# Fitting a nanobody to Listeria Lin2345

The site considered here on Lin2345, a Listeria protein, poses a problem of mixed chemistry. Its helices and loops put hydrophobic side chains beside amides and charged groups. A binder must cover the greasy atoms while offering new partners to any polar groups it takes out of water.

Target sequence, possibly one domain of the protein: MSDYYLTKKRWQAISTNDRTADGTFFYGVKTTKIFCFPSCKSRLPKKENIVIFHSKEEATSHGFRPCKRCKSGGKSLPDTEWVGNIKAYIEENFAKPLTLQIIADDCHGSPYHLHRTFKRITDITPITYLDNIRIDYAKNQLQNTTLSIELIGKMSGFPNSSHFSTTFKRHTALSPNQFRKEQK

Starting nanobody: QVQLVESGGGLVQAGGSLRLSCAASGLLPDAYTNGWFRQAPGKEREFVAAIIGGGFTVYADSVKGRFTISRDNSKNTQYLQMNSLKPEDTAVYYCAALGRRGAISVSEVKYWGQGTQVTVSS

The two are predicted to dock like this:
Amino acid sequence: MSDYYLTKKRWQAISTNDRTADGTFFYGVKTTKIFCFPSCKSRLPKKENIVIFHSKEEATSHGFRPCKRCKSGGKSLPDTEWVGNIKAYIEENFAKPLTLQIIADDCHGSPYHLHRTFKRITDITPITYLDNIRIDYAKNQLQNTTLSIELIGKMSGFPNSSHFSTTFKRHTALSPNQFRKEQK
Amino acid sequence: QVQLVESGGGLVQAGGSLRLSCAASGLLPDAYTNGWFRQAPGKEREFVAAIIGGGFTVYADSVKGRFTISRDNSKNTQYLQMNSLKPEDTAVYYCAALGRRGAISVSEVKYWGQGTQVTVSS
């Protein structure tokens, strides 16, 4: 079994977009679950977020998805599959300070194209989807832990308590505190 | 297939420090929420600290400001730095892996380590 570690030589190939390394290995980005050719022109990930695969089959067996930009899967990615990857990205990173620009960069598309495609297929915006994921997470913590309301808001990815409370009430018709009391 | 192995426990005087380690195997880095729980004699297992999505750290009120959780993804290892230890910190400390979006509670833990004893003498 080949190791999954980022060596100095593999890092050099990735960081310099070395096309001569294409076909010798693939790299996966752990935070996005996308795998790419070394030559991919997408934003260079942090070293700690890279895993190495020796084939596209190995990458897919570990739950990584092909890159739309470099076509690491060997063909153009259908829009519905790309939207599935965007959903997965949002679900895996919801607690981070995400913007449409950040989502687009990490999912290897432009903000306009990503927003339009996502909305066409799902009938909601990527940011609305993010809010849905965050609120579902917060509901689970409110019901199943004694953690403070303030901490749960931060854990859910909201920038401050006011934003959390407003968004939570909009989605559930209850404040976070009211939700916790009535669900218990 | 998944294994979590704790180390670093032991006996320490009150006010002292210990660093616990948890080496994981059978997991890709960041596939799970990683955390620590502890169980004192005669008490229920309780939450201590976790690293959740985005690297955000969460602490129980009883340890906040004294304990620090961290992770080295290149080694697939998490650490719990325990400072200003008190006799009430005496417990078996368990490394835990939870679902990425699971509640931070004992019932949501998918994998447990075997535990490491921490004893704080006065």
């Amino acid at each position: 079994m080949s190791d999954y570690y980022l060596t100095k030589k593999r890092w050099q190939a990735i960081s310099t977009n070395d096309r001569t390394a294409d076909g010798t290995f693939f790299y996966g980005v752990k935070t996005t679950k996308i795998f790419c050719f070394p030559s991919c022109k997408s934003r260079l990930p942090k070293k700690e977020n890279i895993v190495i695969f020796h084939s596209k089959e190995e990458a897919t067996s570990h739950g990584f998805r092909p890159c739309k930009r470099c076509k690491s899967g060997g063909k153009s990615l259908p829009d519905t599959e790309w939207v599935g990857n965007i959903k997965a990205y949002i679900e895996e990173n919801f607690a981070k300070p995400l913007t449409l620009q950040i989502i687009a960069d990490d999912c290897h598309g432009s903000p306009y194209h990503l927003h339009r495609t996502f909305k066409r297929i799902t009938d909601i915006t990527p940011i609305t989807y993010l809010d849905n994921i965050r609120i579902d997470y917060a509901k689970n913590q409110l019901q199943n832990t004694t953690l403070s309301i303030e901490l749960i808001g931060k854990m859910s990815g909201f920038p401050n308590s006011s934003h959390f409370s407003t968004t939570f009430k909009r989605h559930t018709a209850l404040s976070p505190n009211q939700f916790r009391k009535e669900q218990k | 297939q998944v294994q979590l192995v704790e180390s670093g426990g032991g006996l320490v005087q009150a006010g002292g420090s210990l660093r616990l380690s948890c080496a994981a195997s059978g997991l890709l880095p960041d596939a799970y929420t990683n955390g620590w729980f502890r169980q004192a004699p005669g008490k229920e297992r309780e939450f201590v600290a976790a690293i959740i999505g985005g690297g955000f750290t969460v602490y129980a009120d009883s340890v906040k400001g004294r304990f620090t959780i961290s992770r080295d993804n290149s080694k697939n290892t998490q650490y719990l730095q325990m400072n200003s230890l008190k006799p009430e910190d005496t417990a078996v400390y368990y490394c835990a892996a939870l679902g990425r979006r699971g509640a931070i509670s004992v019932s949501e833990v998918k994998y447990w380590g075997q535990g490491t004893q921490v004893t704080v003498s006065s």

The structures are computed, so read every effect on binding as a prediction, not a measurement. Numbering runs sequentially along each chain, with no antibody scheme. Each round makes its swaps in the parent, the best nanobody so far.

## Round 1: E108Q

E108, in the binder's CDR3 loop, has no steady partner on the target. With glutamine there, predicted affinity rises, and the variant becomes the parent.

Q108 hydrogen-bonds to target N140. Binder R101 also settles against target I133 and Y137, and binder A103 against target Q141. The neutral amide can both donate and accept hydrogen bonds, and probably costs less to take out of water than a carboxylate.

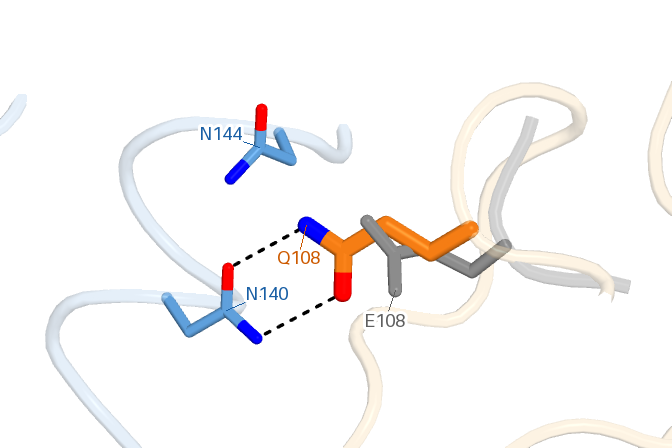
E108Q near target N140 and N144, with the old side chain gray, the new one orange and target residues blue. In every panel, a dashed line is a polar contact in that particular model; some don't hold up in repeat predictions, and the text doesn't count them.

## Round 2: G54I+F56Y

In CDR2, G54 grazes target K96, while F56 lies against target L151, K154 and M155. The variant is inferior by the score, so the parent stays.

Both new residues make only glancing contacts, and binder R101 loses target Y137. Loosening the grip on the hydrophobic patch may be the cost, though either swap could cause it.

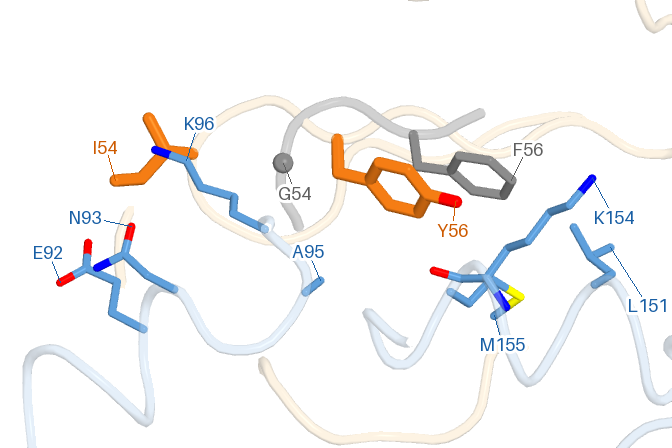
G54I+F56Y with target E92, N93, A95, K96, L151, K154 and M155.

## Round 3: D30S+I52V

D30 in CDR1 makes no lasting contact, and I52 in CDR2 rests on target M155. The modelled interaction gets stronger, and both swaps are kept.

S30 still has no steady partner, and V52 reaches the same methionine with one carbon fewer. The contacts do not explain the gain.

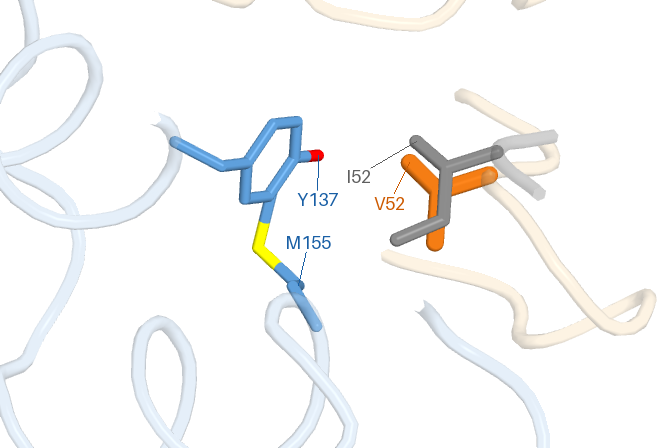
I52V beside target Y137 and M155.

## Round 4: G102A+I104L

Both CDR3 residues hydrogen-bond through their backbones to target Q141, and I104 also touches target M155. Predicted affinity rises, and the pair carries forward.

The backbone bonds persist, L104 adds target L147, and binder S105 now meets target N144. Alanine may steady the loop, or leucine may fit the hydrophobic patch more closely; the two effects cannot be separated here.

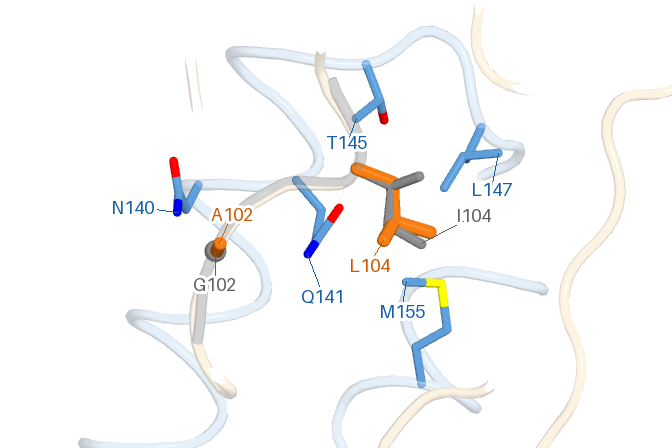
G102A+I104L with target N140, Q141, T145, L147 and M155.

## Round 5: L104H+Q108L

In CDR3, L104 touches target L147 and M155 and bonds through its backbone to target Q141, while Q108 bonds to target N140. This variant is far inferior by the score and is dropped.

No reliable bound arrangement emerges, so new contacts cannot be read. Plausibly, polar histidine suits the greasy patch poorly, while leucine cannot replace the amide's hydrogen bond.

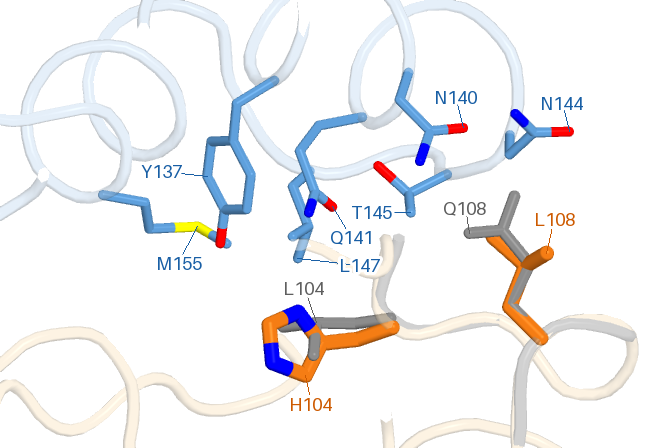
L104H+Q108L laid onto the parent's pose, near target N140, Q141, L147 and M155.

## Round 6: S105P

S105 in CDR3 sits against target N144. Proline makes predicted affinity fall sharply, and serine stays.

The binder can no longer be placed with confidence. Proline restricts backbone angles and removes both the backbone NH and serine's hydroxyl, so it may disturb the loop shape that presents the neighbouring residues to target Q141.

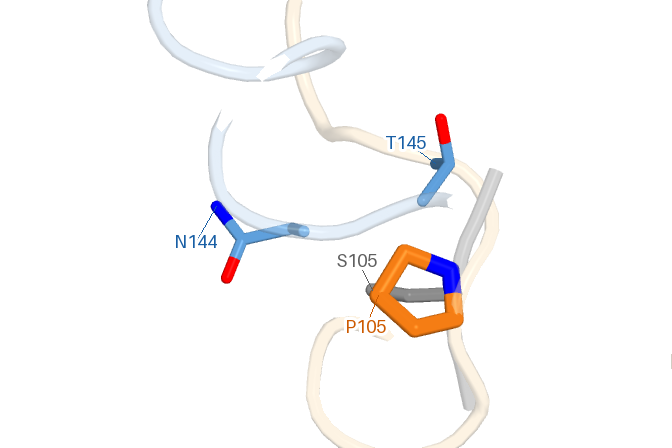
S105P beside target N144 and T145.

## Round 7: G53L+A103S

G53 in CDR2 brushes target A95, and A103 in CDR3 nestles among target N140, Q141 and N144. The modelled interaction gets much weaker, and neither swap is kept.

L53 reaches target F94, S103 keeps alanine's neighbours, and binder R100 gains a salt bridge to target E92. However, the binder's R101 backbone and Q108 both lose their hydrogen bonds to target N140. Those losses seem to outweigh the gains, perhaps because serine's hydroxyl nudges the loop.

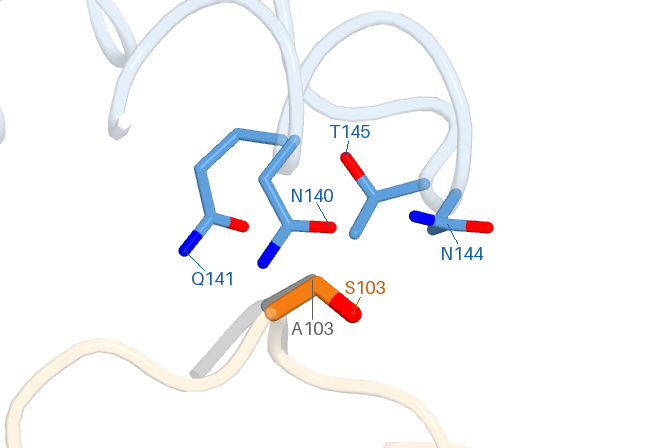
A103S among target N140, Q141, N144 and T145.

## Round 8: F56L+L104V

F56 in CDR2 covers target L151, K154 and M155, while L104 in CDR3 covers target L147 and M155. Predicted affinity is essentially unchanged, and the parent is retained.

L56 keeps target K154 and M155. V104 loses its side-chain packing but holds the backbone bond to target Q141. Smaller hydrophobic residues appear tolerable, although the contacts do not explain why the lost packing costs so little.

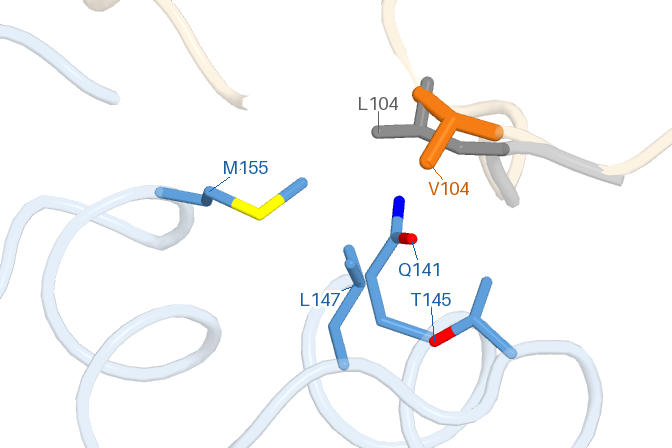
L104V with target Q141, T145, L147 and M155, the parent laid onto the variant's pose.

## Round 9: V52W+A102V

V52 in CDR2 contacts target M155, and the A102 backbone in CDR3 bonds to target Q141. By the score, the result is far inferior, and it is set aside.

Its binding geometry is uncertain. Both swaps add bulk, so crowding is a reasonable guess, whether from the large indole or from a branched side chain next to the backbone bond.

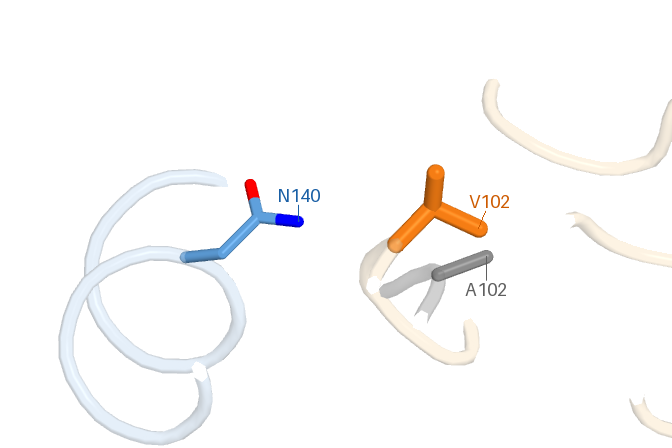
A102V beside target N140.

## Round 10: F56Y+R101I

F56 in CDR2 rests on target L151, K154 and M155. R101 in CDR3 lies along target F94 and I133, its backbone bonded to target N140. The modelled interaction weakens, leaving the parent in place.

Y56 keeps phenylalanine's contacts this time. I101 retains only the backbone bond, and binder V58 loses target L147. Isoleucine may lack arginine's reach, though tyrosine's hydroxyl could also carry a cost.

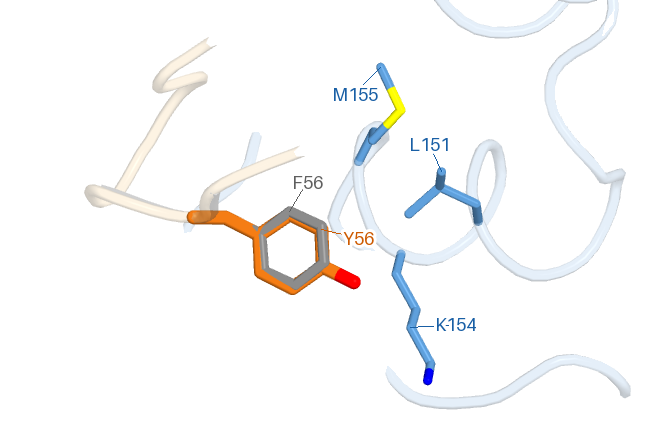
F56Y with target L151, K154 and M155, the parent laid onto the variant's pose.

## Round 11: R100K

R100 in CDR3 leans on target E92. With lysine, predicted affinity holds about level, and arginine is retained.

K100 only skims target E92, F94 and Y137. Arginine's close packing seems to add little in this parent, and a positive charge near the glutamate may suffice.

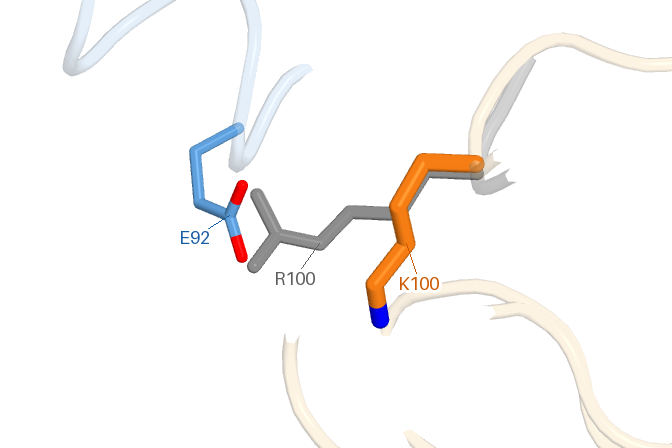
R100K beside target E92.

## Round 12: G54I+V58A

Within CDR2, G54 lightly touches target K96, and V58 spans target L147, L151 and M155. Predicted affinity falls, so both swaps are discarded.

I54 now presses against target K96, but A58 reaches only target L151. Alanine probably leaves part of the hydrophobic patch uncovered. G54I also featured in round 2's loss and may share the blame.

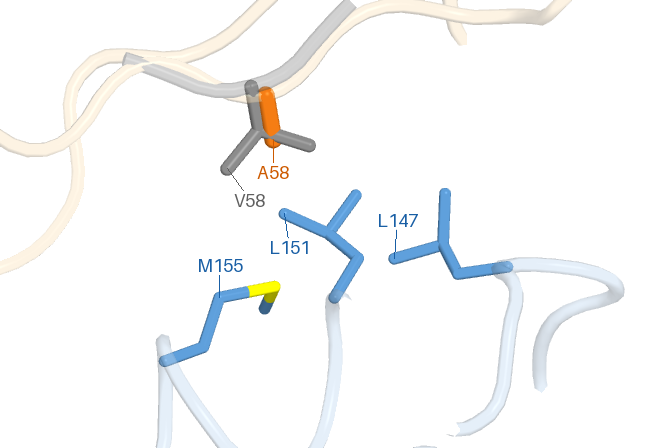
V58A with target L147, L151 and M155.

## Round 13: G53Y+Q108K

G53 in CDR2 has a slight contact with target A95, and Q108 in CDR3 hydrogen-bonds to target N140. The parent proves far superior by the score and stays.

Y53 lies against target E92, with which binder R100 now forms a salt bridge. K108 loses the hydrogen bond and merely grazes target N144. Given round 1, that loss is a likely contributor, though the bulky tyrosine may matter too.

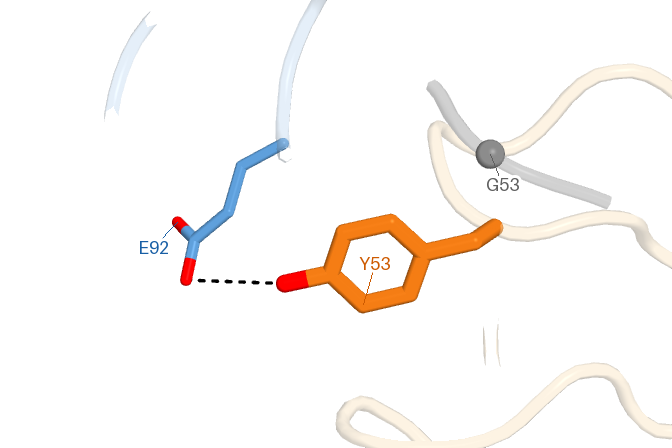
G53Y beside target E92, the parent laid onto the variant's pose.

## Round 14: G53P+F56M

In CDR2, G53 brushes target A95, and F56 lies over target L151, K154 and M155. The modelled interaction gets stronger, making this variant the parent.

P53 rests on target F94, M56 keeps the ring's partners, and binder R100 forms a salt bridge to target E92. The contact with target F94 and the bridge also arose in round 7, so they do not guarantee a gain. Here they come with the bonds to target N140 intact. Proline may also stiffen CDR2, and flexible methionine may mould to the patch.

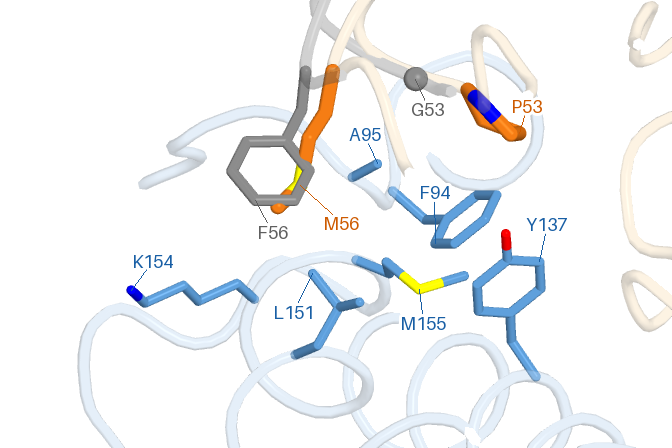
G53P+F56M with target F94, A95, Y137, L151, K154 and M155.

## Round 15: M56Q+A103P

M56 in CDR2 touches target L151, K154 and M155, while A103 in CDR3 sits among target N140, Q141 and N144. Predicted affinity falls steeply, and the pair is rejected.

Q56 hydrogen-bonds to the backbone of target K154 but leaves the leucine and methionine. P103 keeps its neighbours, yet binder R101 and Q108 lose their bonds to target N140. The same losses accompanied A103S, suggesting that alanine helps align this loop.

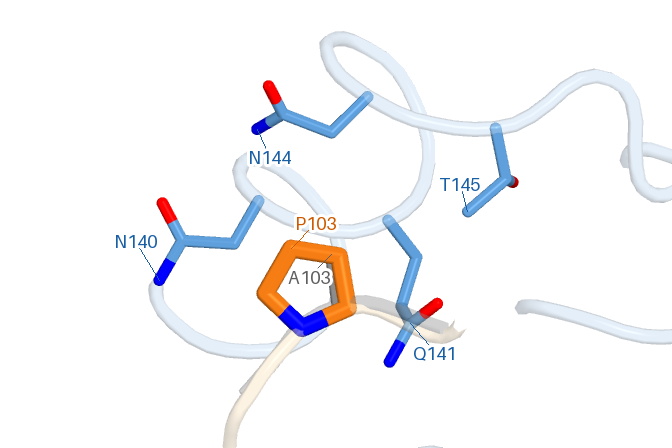
A103P among target N140, Q141, N144 and T145.

## Round 16: G54V+A102I

G54 in CDR2 skims target A95 and K96, and A102 in CDR3 makes its backbone bond to target Q141. The modelled interaction becomes far weaker, so the parent stands.

There is no dependable pose to inspect. As in round 9, a branched residue at binder position 102 may crowd the interface, and replacing glycine could also strain CDR2.

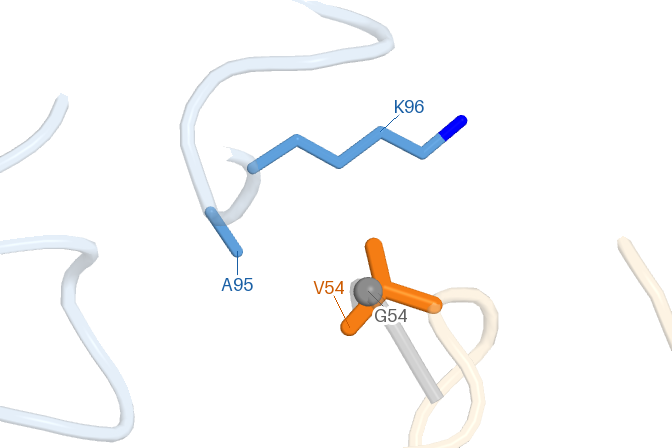
G54V laid onto the parent's pose, beside target A95 and K96.

## Round 17: R101S+A102Y

In this parent's CDR3, R101 lies against target F94 and Y137 with a backbone bond to target N140, and A102 bonds to target Q141. The variant comes out far inferior by the score and is not kept.

Its position on the target is unresolved. Serine is probably too short to reach the aromatic rings, while tyrosine may be too large for alanine's space.

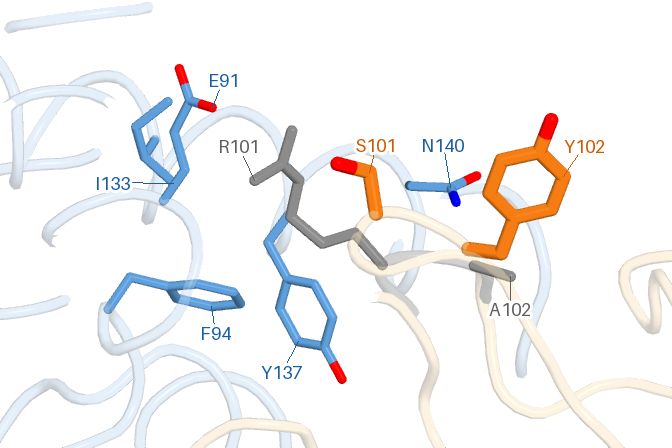
R101S+A102Y with target E91, F94, I133, Y137 and N140.

## Round 18: R100E+A103V

In CDR3, R100 forms a salt bridge with target E92 and hydrogen-bonds to its backbone, while A103 contacts target N140, Q141 and N144. Predicted affinity falls a long way, and the parent remains.

No trustworthy complex is predicted. The new glutamate may repel target E92, and valine may overfill the space among the amides.

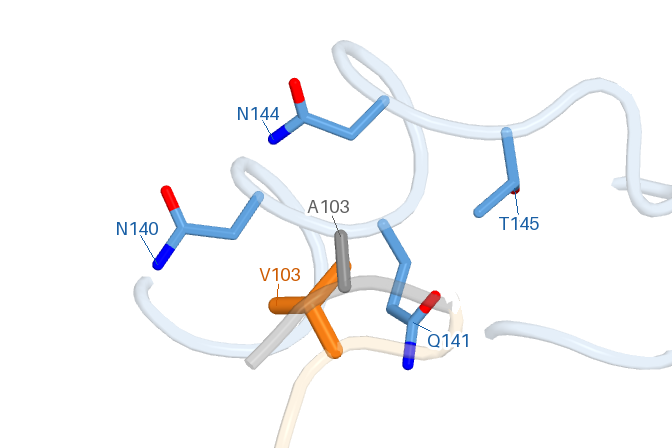
A103V among target N140, Q141, N144 and T145.

## The resulting design

The best design is the round 14 variant, far superior to the start by the score and with a confidently predicted interface. It carries D30S+I52V+G53P+F56M+G102A+I104L+E108Q.

Final sequence: QVQLVESGGGLVQAGGSLRLSCAASGLLPSAYTNGWFRQAPGKEREFVAAIVPGGMTVYADSVKGRFTISRDNSKNTQYLQMNSLKPEDTAVYYCAALGRRAALSVSQVKYWGQGTQVTVSS

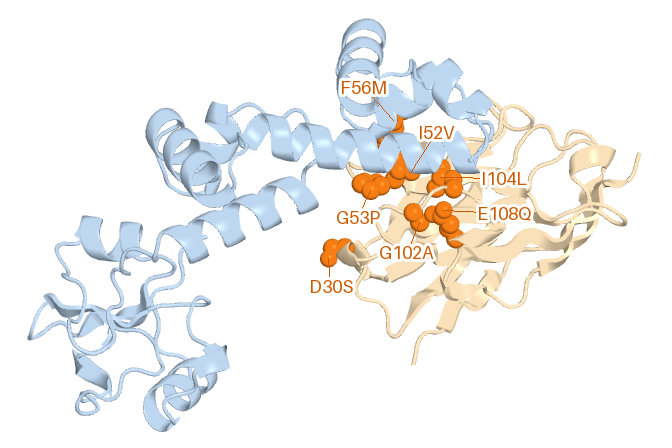
The whole final complex, with the target pale blue, the binder pale orange and side chains that differ from the start as orange spheres.

## What this target wants from a binder

The predictions favor a CDR3 that lies close against the target's amides. The backbones of binder residues 101, 102 and 104 bond to target N140 or Q141, and glutamine at 108, the only gain traced to a single swap, adds a side-chain bond. Alanine is preferred at binder positions 102 and 103, with serine at 105.

Over target L147, L151 and M155, the models favor moderately sized hydrophobic side chains: binder V52, M56, V58 and L104, with some latitude at 56 and 104. Toward target E92 and F94, they favor a positive charge at binder position 100, arginine's long side chain at 101 and a compact proline at 53.

In the binder, the predictions argue most directly against proline at 105. They also disfavor anything larger than alanine at 102 or 103, replacing G54, bulky residues at 52 or 53, and polar groups at 56 or 104, although that evidence comes from paired swaps. New contacts elsewhere never rescue a variant that gives up the modelled hydrogen bonds to target N140.